The target is a DUF4136 domain-containing protein from Flavobacteriaceae.

Target sequence: MKTLKSIFALVSLICLVSCSSSKQTTVLDDDYKLTTVEYQAEDNSIEDLLNSYSDKSKFKKGQSLKESTFIQERERIAKLIRENKDPNFSIDQVSFEVDTTSTKNKFSVTAVVKE

Starting minibinder sequence: GYKFEFKYKGKKINGYIVLEAYFDEESKTLDLLLERYAPEKNRNLLARMRIVLDDVSLDDIIKDGELDIEKIKEQIKKGAKIYYDFEYEN

Computed backbone of the complex, before any changes:
Amino acid sequence: MKTLKSIFALVSLICLVSCSSSKQTTVLDDDYKLTTVEYQAEDNSIEDLLNSYSDKSKFKKGQSLKESTFIQERERIAKLIRENKDPNFSIDQVSFEVDTTSTKNKFSVTAVVKE
Amino acid sequence: GYKFEFKYKGKKINGYIVLEAYFDEESKTLDLLLERYAPEKNRNLLARMRIVLDDVSLDDIIKDGELDIEKIKEQIKKGAKIYYDFEYEN
């Protein structure tokens, strides 16, 4: 383990010489279009709350993957839960799963409320 | 697994700078620690992206010893699950 970290540190130095780029890229091309958004929580009352407000989702069917949408949706979910269930809810309990395995050039999203 | 380490201001993915990258060959997972400046919060925010790929090796995601975004995009076209944890403090 420690020997591998030393080797990786050397490799990382080489990568640094090659990595000076300000160009932004995305892992999904604009050709990928959103199909569905689902909500999951271990607490059924939270999951029911999320589902009952799914029409307020920041995600829109057919949109491209945009980080701003994930940020805005995470904030919406946290506010909704704080106002209706848990005023101490942490926004860090919201995560997302993106799945490209089902349909070519499509993706689906699951919003997951942890704990 | 294979750990990539970058200086601040390394490669960017989805508008984030890649701070660390780790590839677990057994689970085929590329684990990325990302950072961006959030002007609306006047601070840097962290994100974690885990990309679970199908039937890949390290050579399928690197070029010349470096993580290669275009190769990663090619592997995602074969199908992937991508886990996002955005906007948390380090």

All structures and binding outcomes described here are computational predictions, and none comes from an assay.

Trial 1 makes the replacement E66Y in the starting design, which serves as the first reference, and is predicted to weaken binding. Binder E66 lies in a loop and has no lasting contact with the target, yet with tyrosine there the complex cannot be modelled reliably. The contacts offer no explanation, and the reference stands.

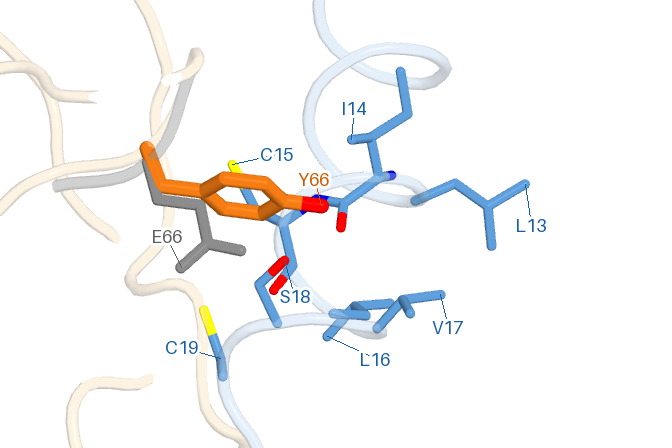
E66Y is overlaid on the earlier pose near target L13 to C19, with the old side chain gray, the new one orange and target residues blue. The close-ups each come from a single predicted structure, whose polar contacts are dashed; only those that persist from model to model count as bonds in the text.

Trial 2 tests E5S, which is computed to be unfavorable. This binder loop glutamate also makes no steady target contact, and the serine variant has no dependable binding arrangement. Any role of the glutamate is presumably indirect, and it is retained.

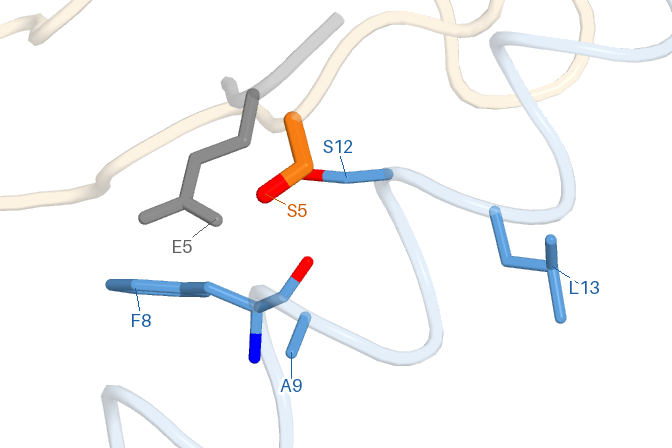
E5S is overlaid on the earlier pose beside target F8, A9, S12 and L13.

In trial 3, K81E is predicted to weaken binding greatly. Binder K81, on strand 4, rests against target D99, whereas the glutamate variant cannot be placed with confidence. A negative charge beside that aspartate probably causes repulsion, although charge need not be all that lysine contributes. K81 stays.

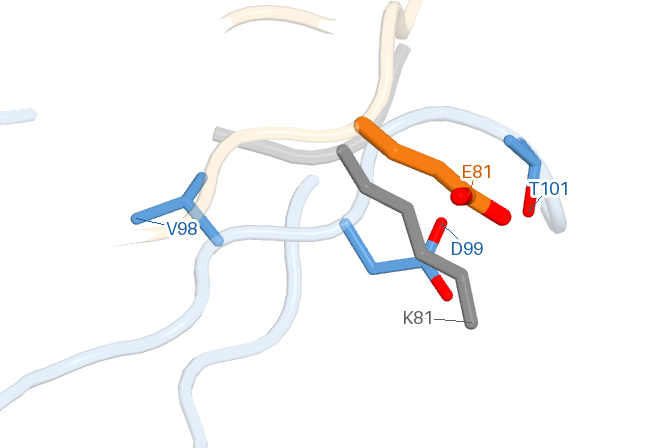
K81E is overlaid on the earlier pose with target V98, D99 and T101.

Trial 4 introduces F86Y and is predicted to strengthen binding. On binder strand 4, F86 lies against target F70 and makes a backbone hydrogen bond with target R74. The tyrosine instead leans on R74, and the binder shifts so that its R36 meets target I71 and its K77 meets target Y32. A ring bearing a hydroxyl plausibly suits this partly nonpolar, partly charged helix surface. The variant becomes the reference.

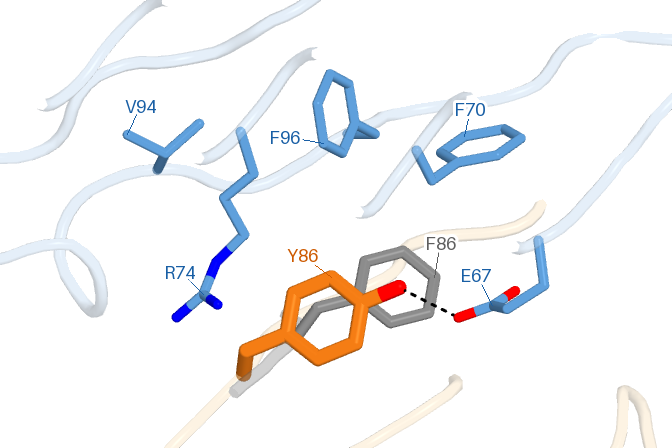
F86Y is shown in the new pose with target E67, F70, R74, V94 and F96.

The replacement in trial 5, L33R, is computed to be strongly favorable. Neither side chain at this position on binder strand 2 steadily touches the target, but the pose changes. Binder N14 gains a hydrogen bond to the backbone of target T26 and contact with target V27, while binder R36 moves from target I71 to T25. Binder Y16 and K73 lose their packing against target E67 and V27, respectively. The benefit seems to come from reseating the binder, though the contacts do not reveal how arginine causes this. R33 joins the reference.

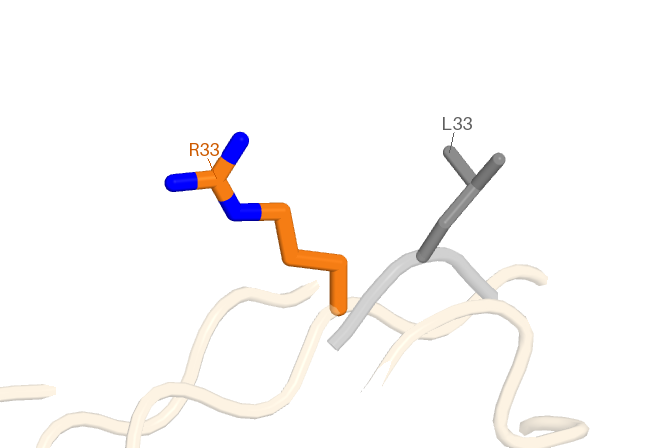
L33R is shown in the new pose, with no target residue close enough to draw.

Trial 6 examines Y86A, which is predicted to weaken binding. In the current reference, binder Y86 spreads across target E67, F70, I71 and R74. Alanine keeps only the backbone hydrogen bond with R74. The binder shifts and picks up other contacts, including one between its L45 and target I71, but these apparently cannot make up for the ring. Tyrosine is kept.

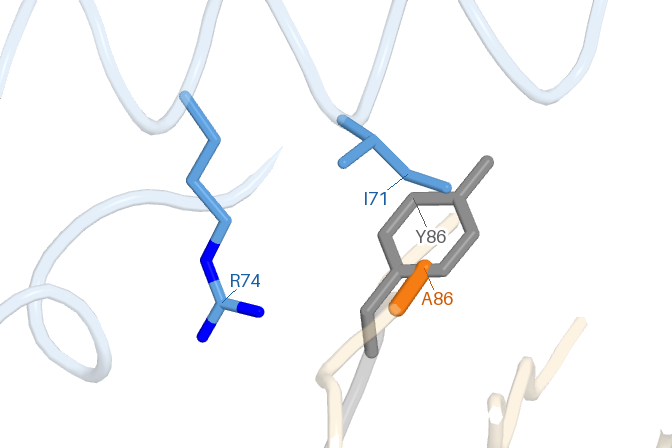
Y86A is shown in the new pose with target I71 and R74.

In trial 7, G79K is computed to be strongly unfavorable. Glycine and lysine alike only graze target T100 and T101 from this binder loop. Elsewhere, binder I76 gains a backbone hydrogen bond with target T100 and binder K77 packs against target Y32, while binder E87 comes near the like-charged target D92. That repulsion may contribute, or the loop may need the backbone freedom of glycine. The reference is unchanged.

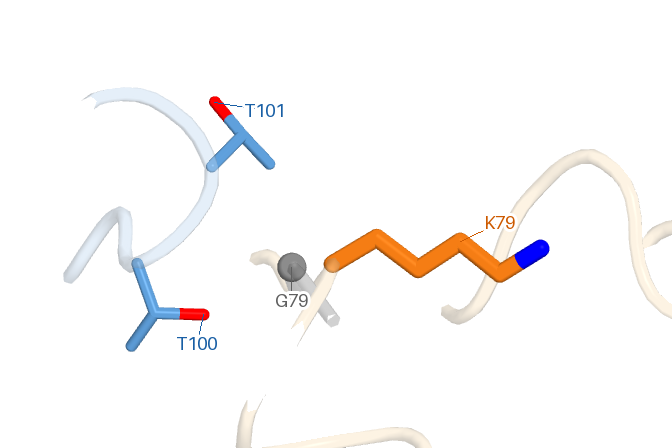
G79K is shown in the new pose with target T100 and T101.

Trial 8 combines R36Y, A80N, I82L and E87Q, and the set is predicted to weaken binding sharply. In the reference, binder R36 touches target T25 and forms a salt bridge with target E67, and binder E87 rests on target D92. Binder A80 and I82 pair through their backbones with target T100 and V98, with I82 also covering target V27 and L28. The variant has no reliable pose, and this trial alone cannot assign the loss to any one replacement. None is kept.

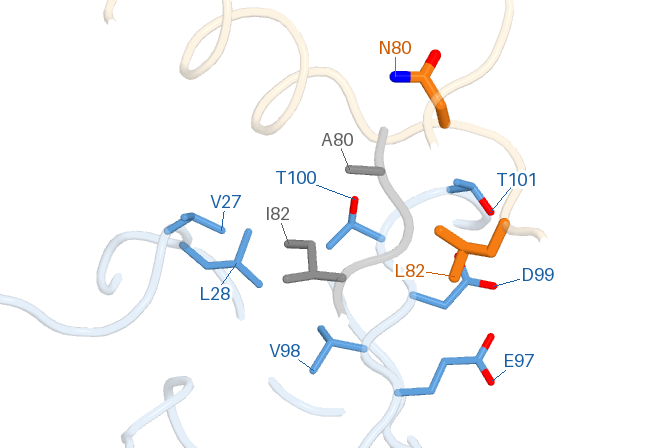
I82L and A80N are overlaid on the earlier pose with target V27, L28 and E97 to T101.

Trial 9 takes R36Y by itself, and it is computed to be highly unfavorable. Tyrosine cannot supply the positive charge with which binder R36 pairs with target E67, and again no convincing complex emerges. The lost salt bridge, or the bulk of a rigid ring, is a likely cause. This replacement could account for trial 8 on its own, which leaves the other three unjudged. The reference remains as it was.

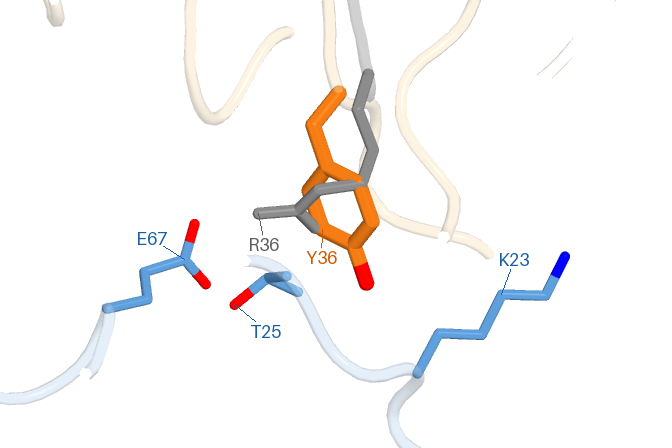
R36Y is overlaid on the earlier pose with target K23, T25 and E67.

In trial 10, G15Q, I82V, Y84Q and Y86R together are predicted to weaken binding severely. Binder G15 only brushes target K23, but the other positions line strand 4. Binder I82 covers target V27 and L28, binder Y84 lies on target L65, F70 and V98, and binder Y86 spans the adjoining target helix. The variant cannot be positioned reliably. Removing both rings plausibly strips away much of the nonpolar packing, but the individual effects are not separable, and the set is discarded.

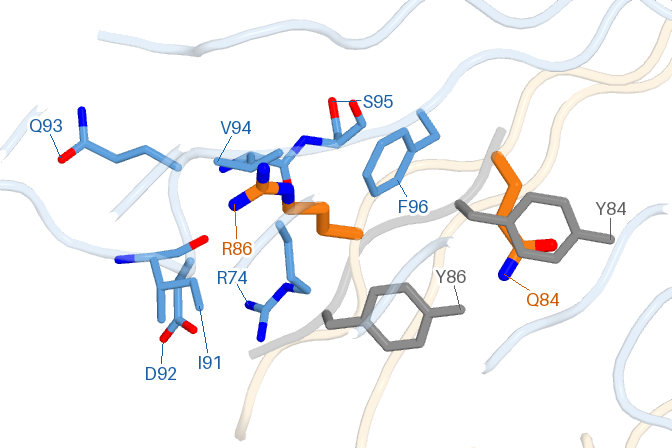
Y84Q and Y86R are overlaid on the earlier pose with target R74 and I91 to F96.

Trial 11 makes E87N, which is computed to be very unfavorable. Binder E87, on strand 4, packs against target D92, whereas the shorter asparagine merely skims target R74. Binder Y88 also loses its backbone hydrogen bond with D92, and a new salt bridge between binder K81 and target D99 does not compensate. Glutamate may help seat this end of the strand despite the acidic neighbor, and it stays.

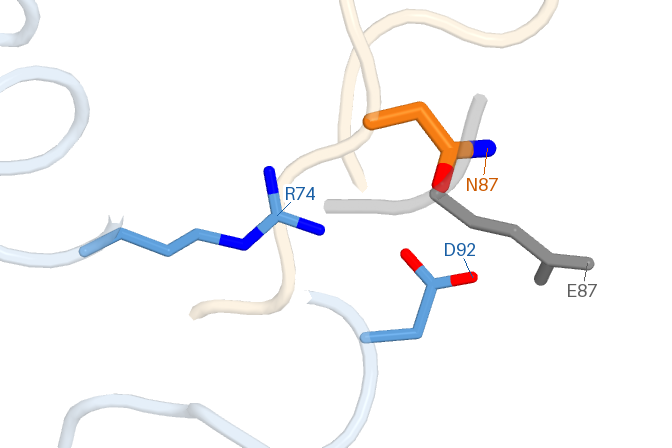
E87N is shown in the new pose with target R74 and D92.

Trial 12 tests Y84K, a replacement predicted to weaken binding greatly. Binder Y84 pairs its backbone with target F96 and sets its ring against target L65, F70 and V98. With lysine, no trustworthy pose is found. A flexible, charged side chain is probably a poor substitute on this hydrophobic patch, an inference consistent with trial 10. The reference keeps Y84.

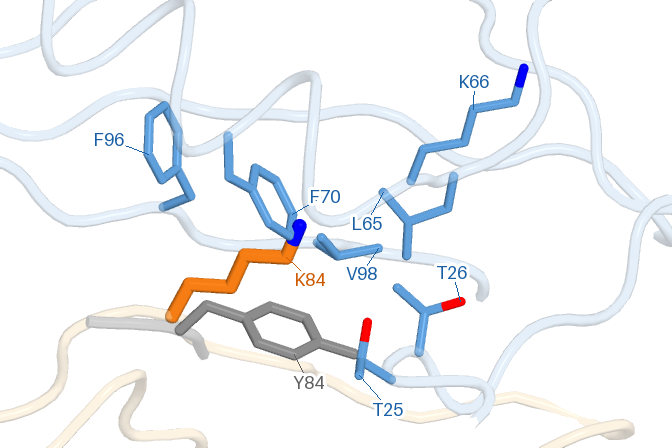
Y84K is overlaid on the earlier pose with target T25, T26, L65, K66, F70, F96 and V98.

Trial 13 brings together R36K, E40Y, I69K and K77R, and is predicted to strengthen binding. Binder K36 preserves the salt bridge with target E67 but gives up contact with target T25. Where binder E40 had no steady partner, Y40 lies against target I71 and hydrogen bonds to target E75. Binder position 69 stays clear of the target.

On binder helix 1, K77 had only a backbone hydrogen bond with target Y32. R77 keeps it, packs against that tyrosine, forms salt bridges with target D29 and D31, and hydrogen bonds to target N105. The broad guanidinium group of arginine is well suited to engaging several such partners. Binder Y16 and K73 also gain contacts with target E67 and D29, respectively, while binder I82 loses its packing on target V27 and binder Y86 its packing on target E67. No replacement can be credited alone, and all four enter the reference.

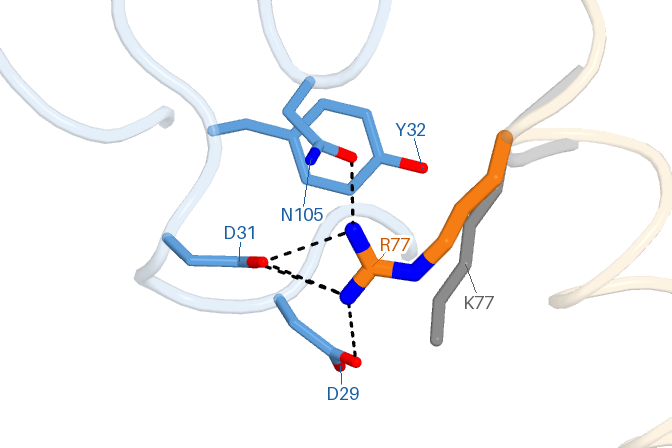
K77R is shown in the new pose with target D29, D31, Y32 and N105.

In trial 14, D55N is computed to be strongly unfavorable. Neither residue at this binder loop position holds a target contact. The pose nevertheless shifts, breaking the hydrogen bond from binder Y86 to target E67 and separating binder E87 from target D92, while binder I82 gains contact with target L28. Why so distant a replacement does this is unclear, and it is dropped.

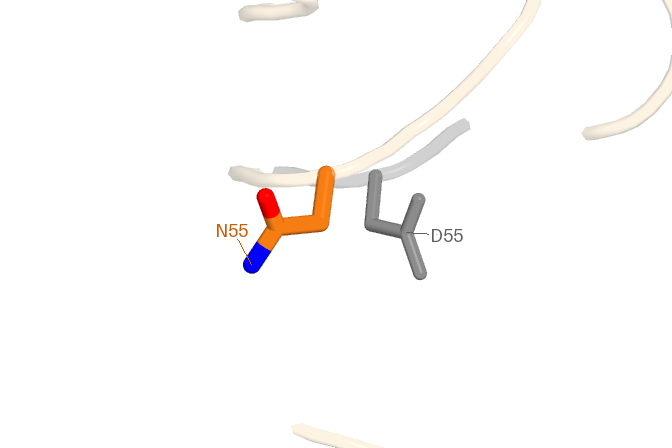
D55N is shown with no target residue close enough to draw.

Trial 15 tries K81R, which is predicted to weaken binding. Binder K81 packs against target D99, but arginine makes only glancing contact with target V98 and D99. Read alongside K81E, this suggests that the site depends on the slender shape of lysine as well as its charge. The reference holds.

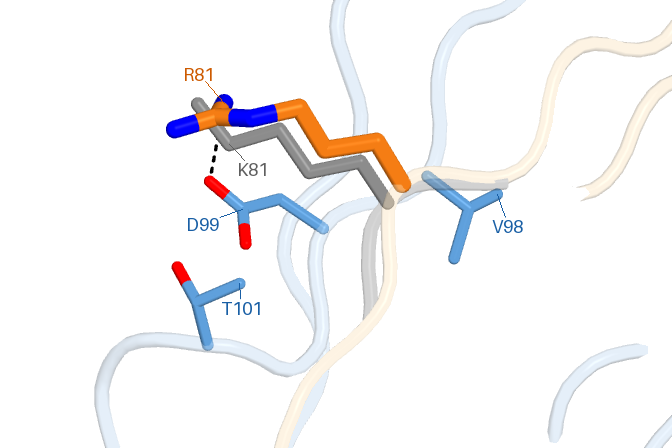
K81R is shown with target V98, D99 and T101.

The replacement in trial 16 is I17K, and it is computed to be highly unfavorable. Neither side chain on binder strand 1 steadily reaches the target, yet the pose moves and binder Y86 leaves target I71. Isoleucine may support the binder's own fold, although the interface contacts cannot establish that. I17 is retained.

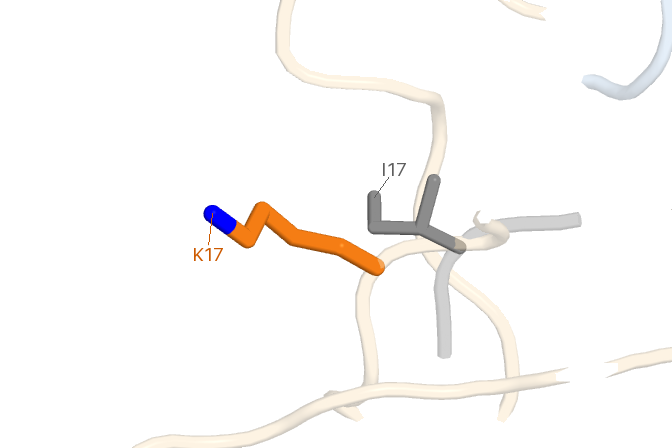
I17K is shown in the new pose, with no target residue close enough to draw.

Trial 17 joins K3Y, E5I, R77L and A80T, a combination predicted to weaken binding sharply. Binder K3 and E5 have no steady target partners, binder A80 hydrogen bonds with target T100, and binder R77 engages target D29, D31, Y32 and N105. The variant yields no dependable complex. Leucine cannot reproduce the salt bridges of arginine, making R77L a plausible contributor, but its effect is not isolated. None is carried forward.

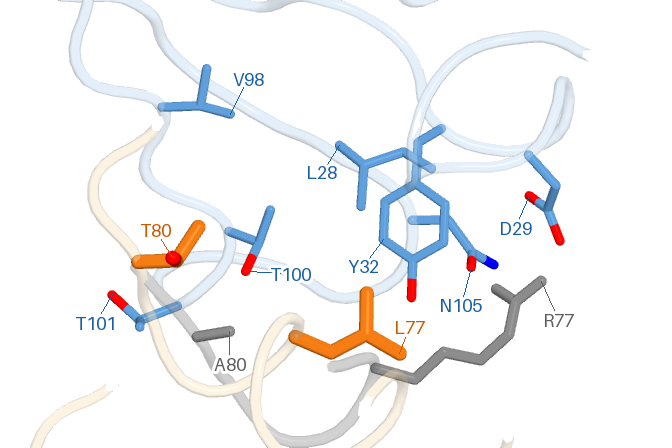
R77L and A80T are shown with target L28, D29, Y32, V98, T100, T101 and N105.

In trial 18, E87K is computed to be strongly unfavorable. Like glutamate, the binder's lysine rests against target D92, and opposite charges might be expected to help. However, the pose shifts, and binder N14 loses its contacts with target T26 and V27 while binder M49 leaves V27. Binder I72, K73 and I76 gain packing around target V27 and L28 instead. Together with E87N, this suggests that glutamate matters for overall seating in a way that local charge does not explain. The reference is unchanged.

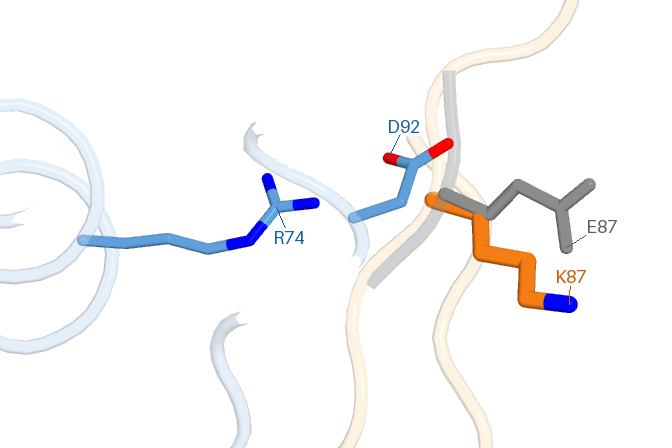
E87K is shown with target R74 and D92.

The best design is the reference established in trial 13, carrying L33R, R36K, E40Y, I69K, K77R and F86Y. It has a confidently modelled interface and is predicted to bind much more strongly than the starting design.

Final sequence: GYKFEFKYKGKKINGYIVLEAYFDEESKTLDLRLEKYAPYKNRNLLARMRIVLDDVSLDDIIKDGELDKEKIKEQIRKGAKIYYDYEYEN

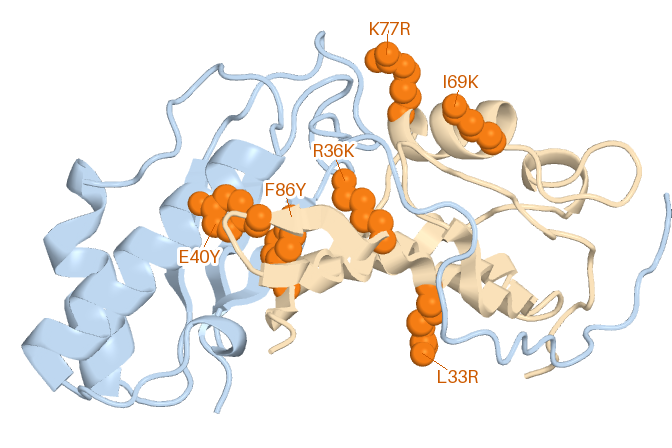
The whole final complex is shown with the target pale blue, the binder pale orange and the side chains that differ from the start as orange spheres.

For this target, the predictions favor a binder that pairs its backbone, through A80, I82 and Y84, with target T100, V98 and F96. Aromatic side chains suit the surface alongside, with binder Y84 on target F70 and V98, and binder Y86 across target F70, I71 and R74, within hydrogen-bonding reach of E67. Near target V27, the modelled interface uses binder N14 and the nonpolar M49 and I76.

Around this core, the predictions favor positive charges facing acidic target residues: lysine or arginine at binder 36 for E67, and lysine at binder 81 for D99. Binder R77, at target D29 and D31, and binder Y40, at target I71 and E75, are supported as members of a group. Binder 87 is best left as glutamate among the residues tried, and binder R33 is favored without any direct contact.

The predictions argue against removing the rings at binder 84 and 86, placing tyrosine at binder 36, or choosing side chains at binder 81 and 87 by charge alone. They also favor leaving binder E5, I17, D55, E66 and G79 in place, since a residue with little or no target contact can still affect the modelled complex.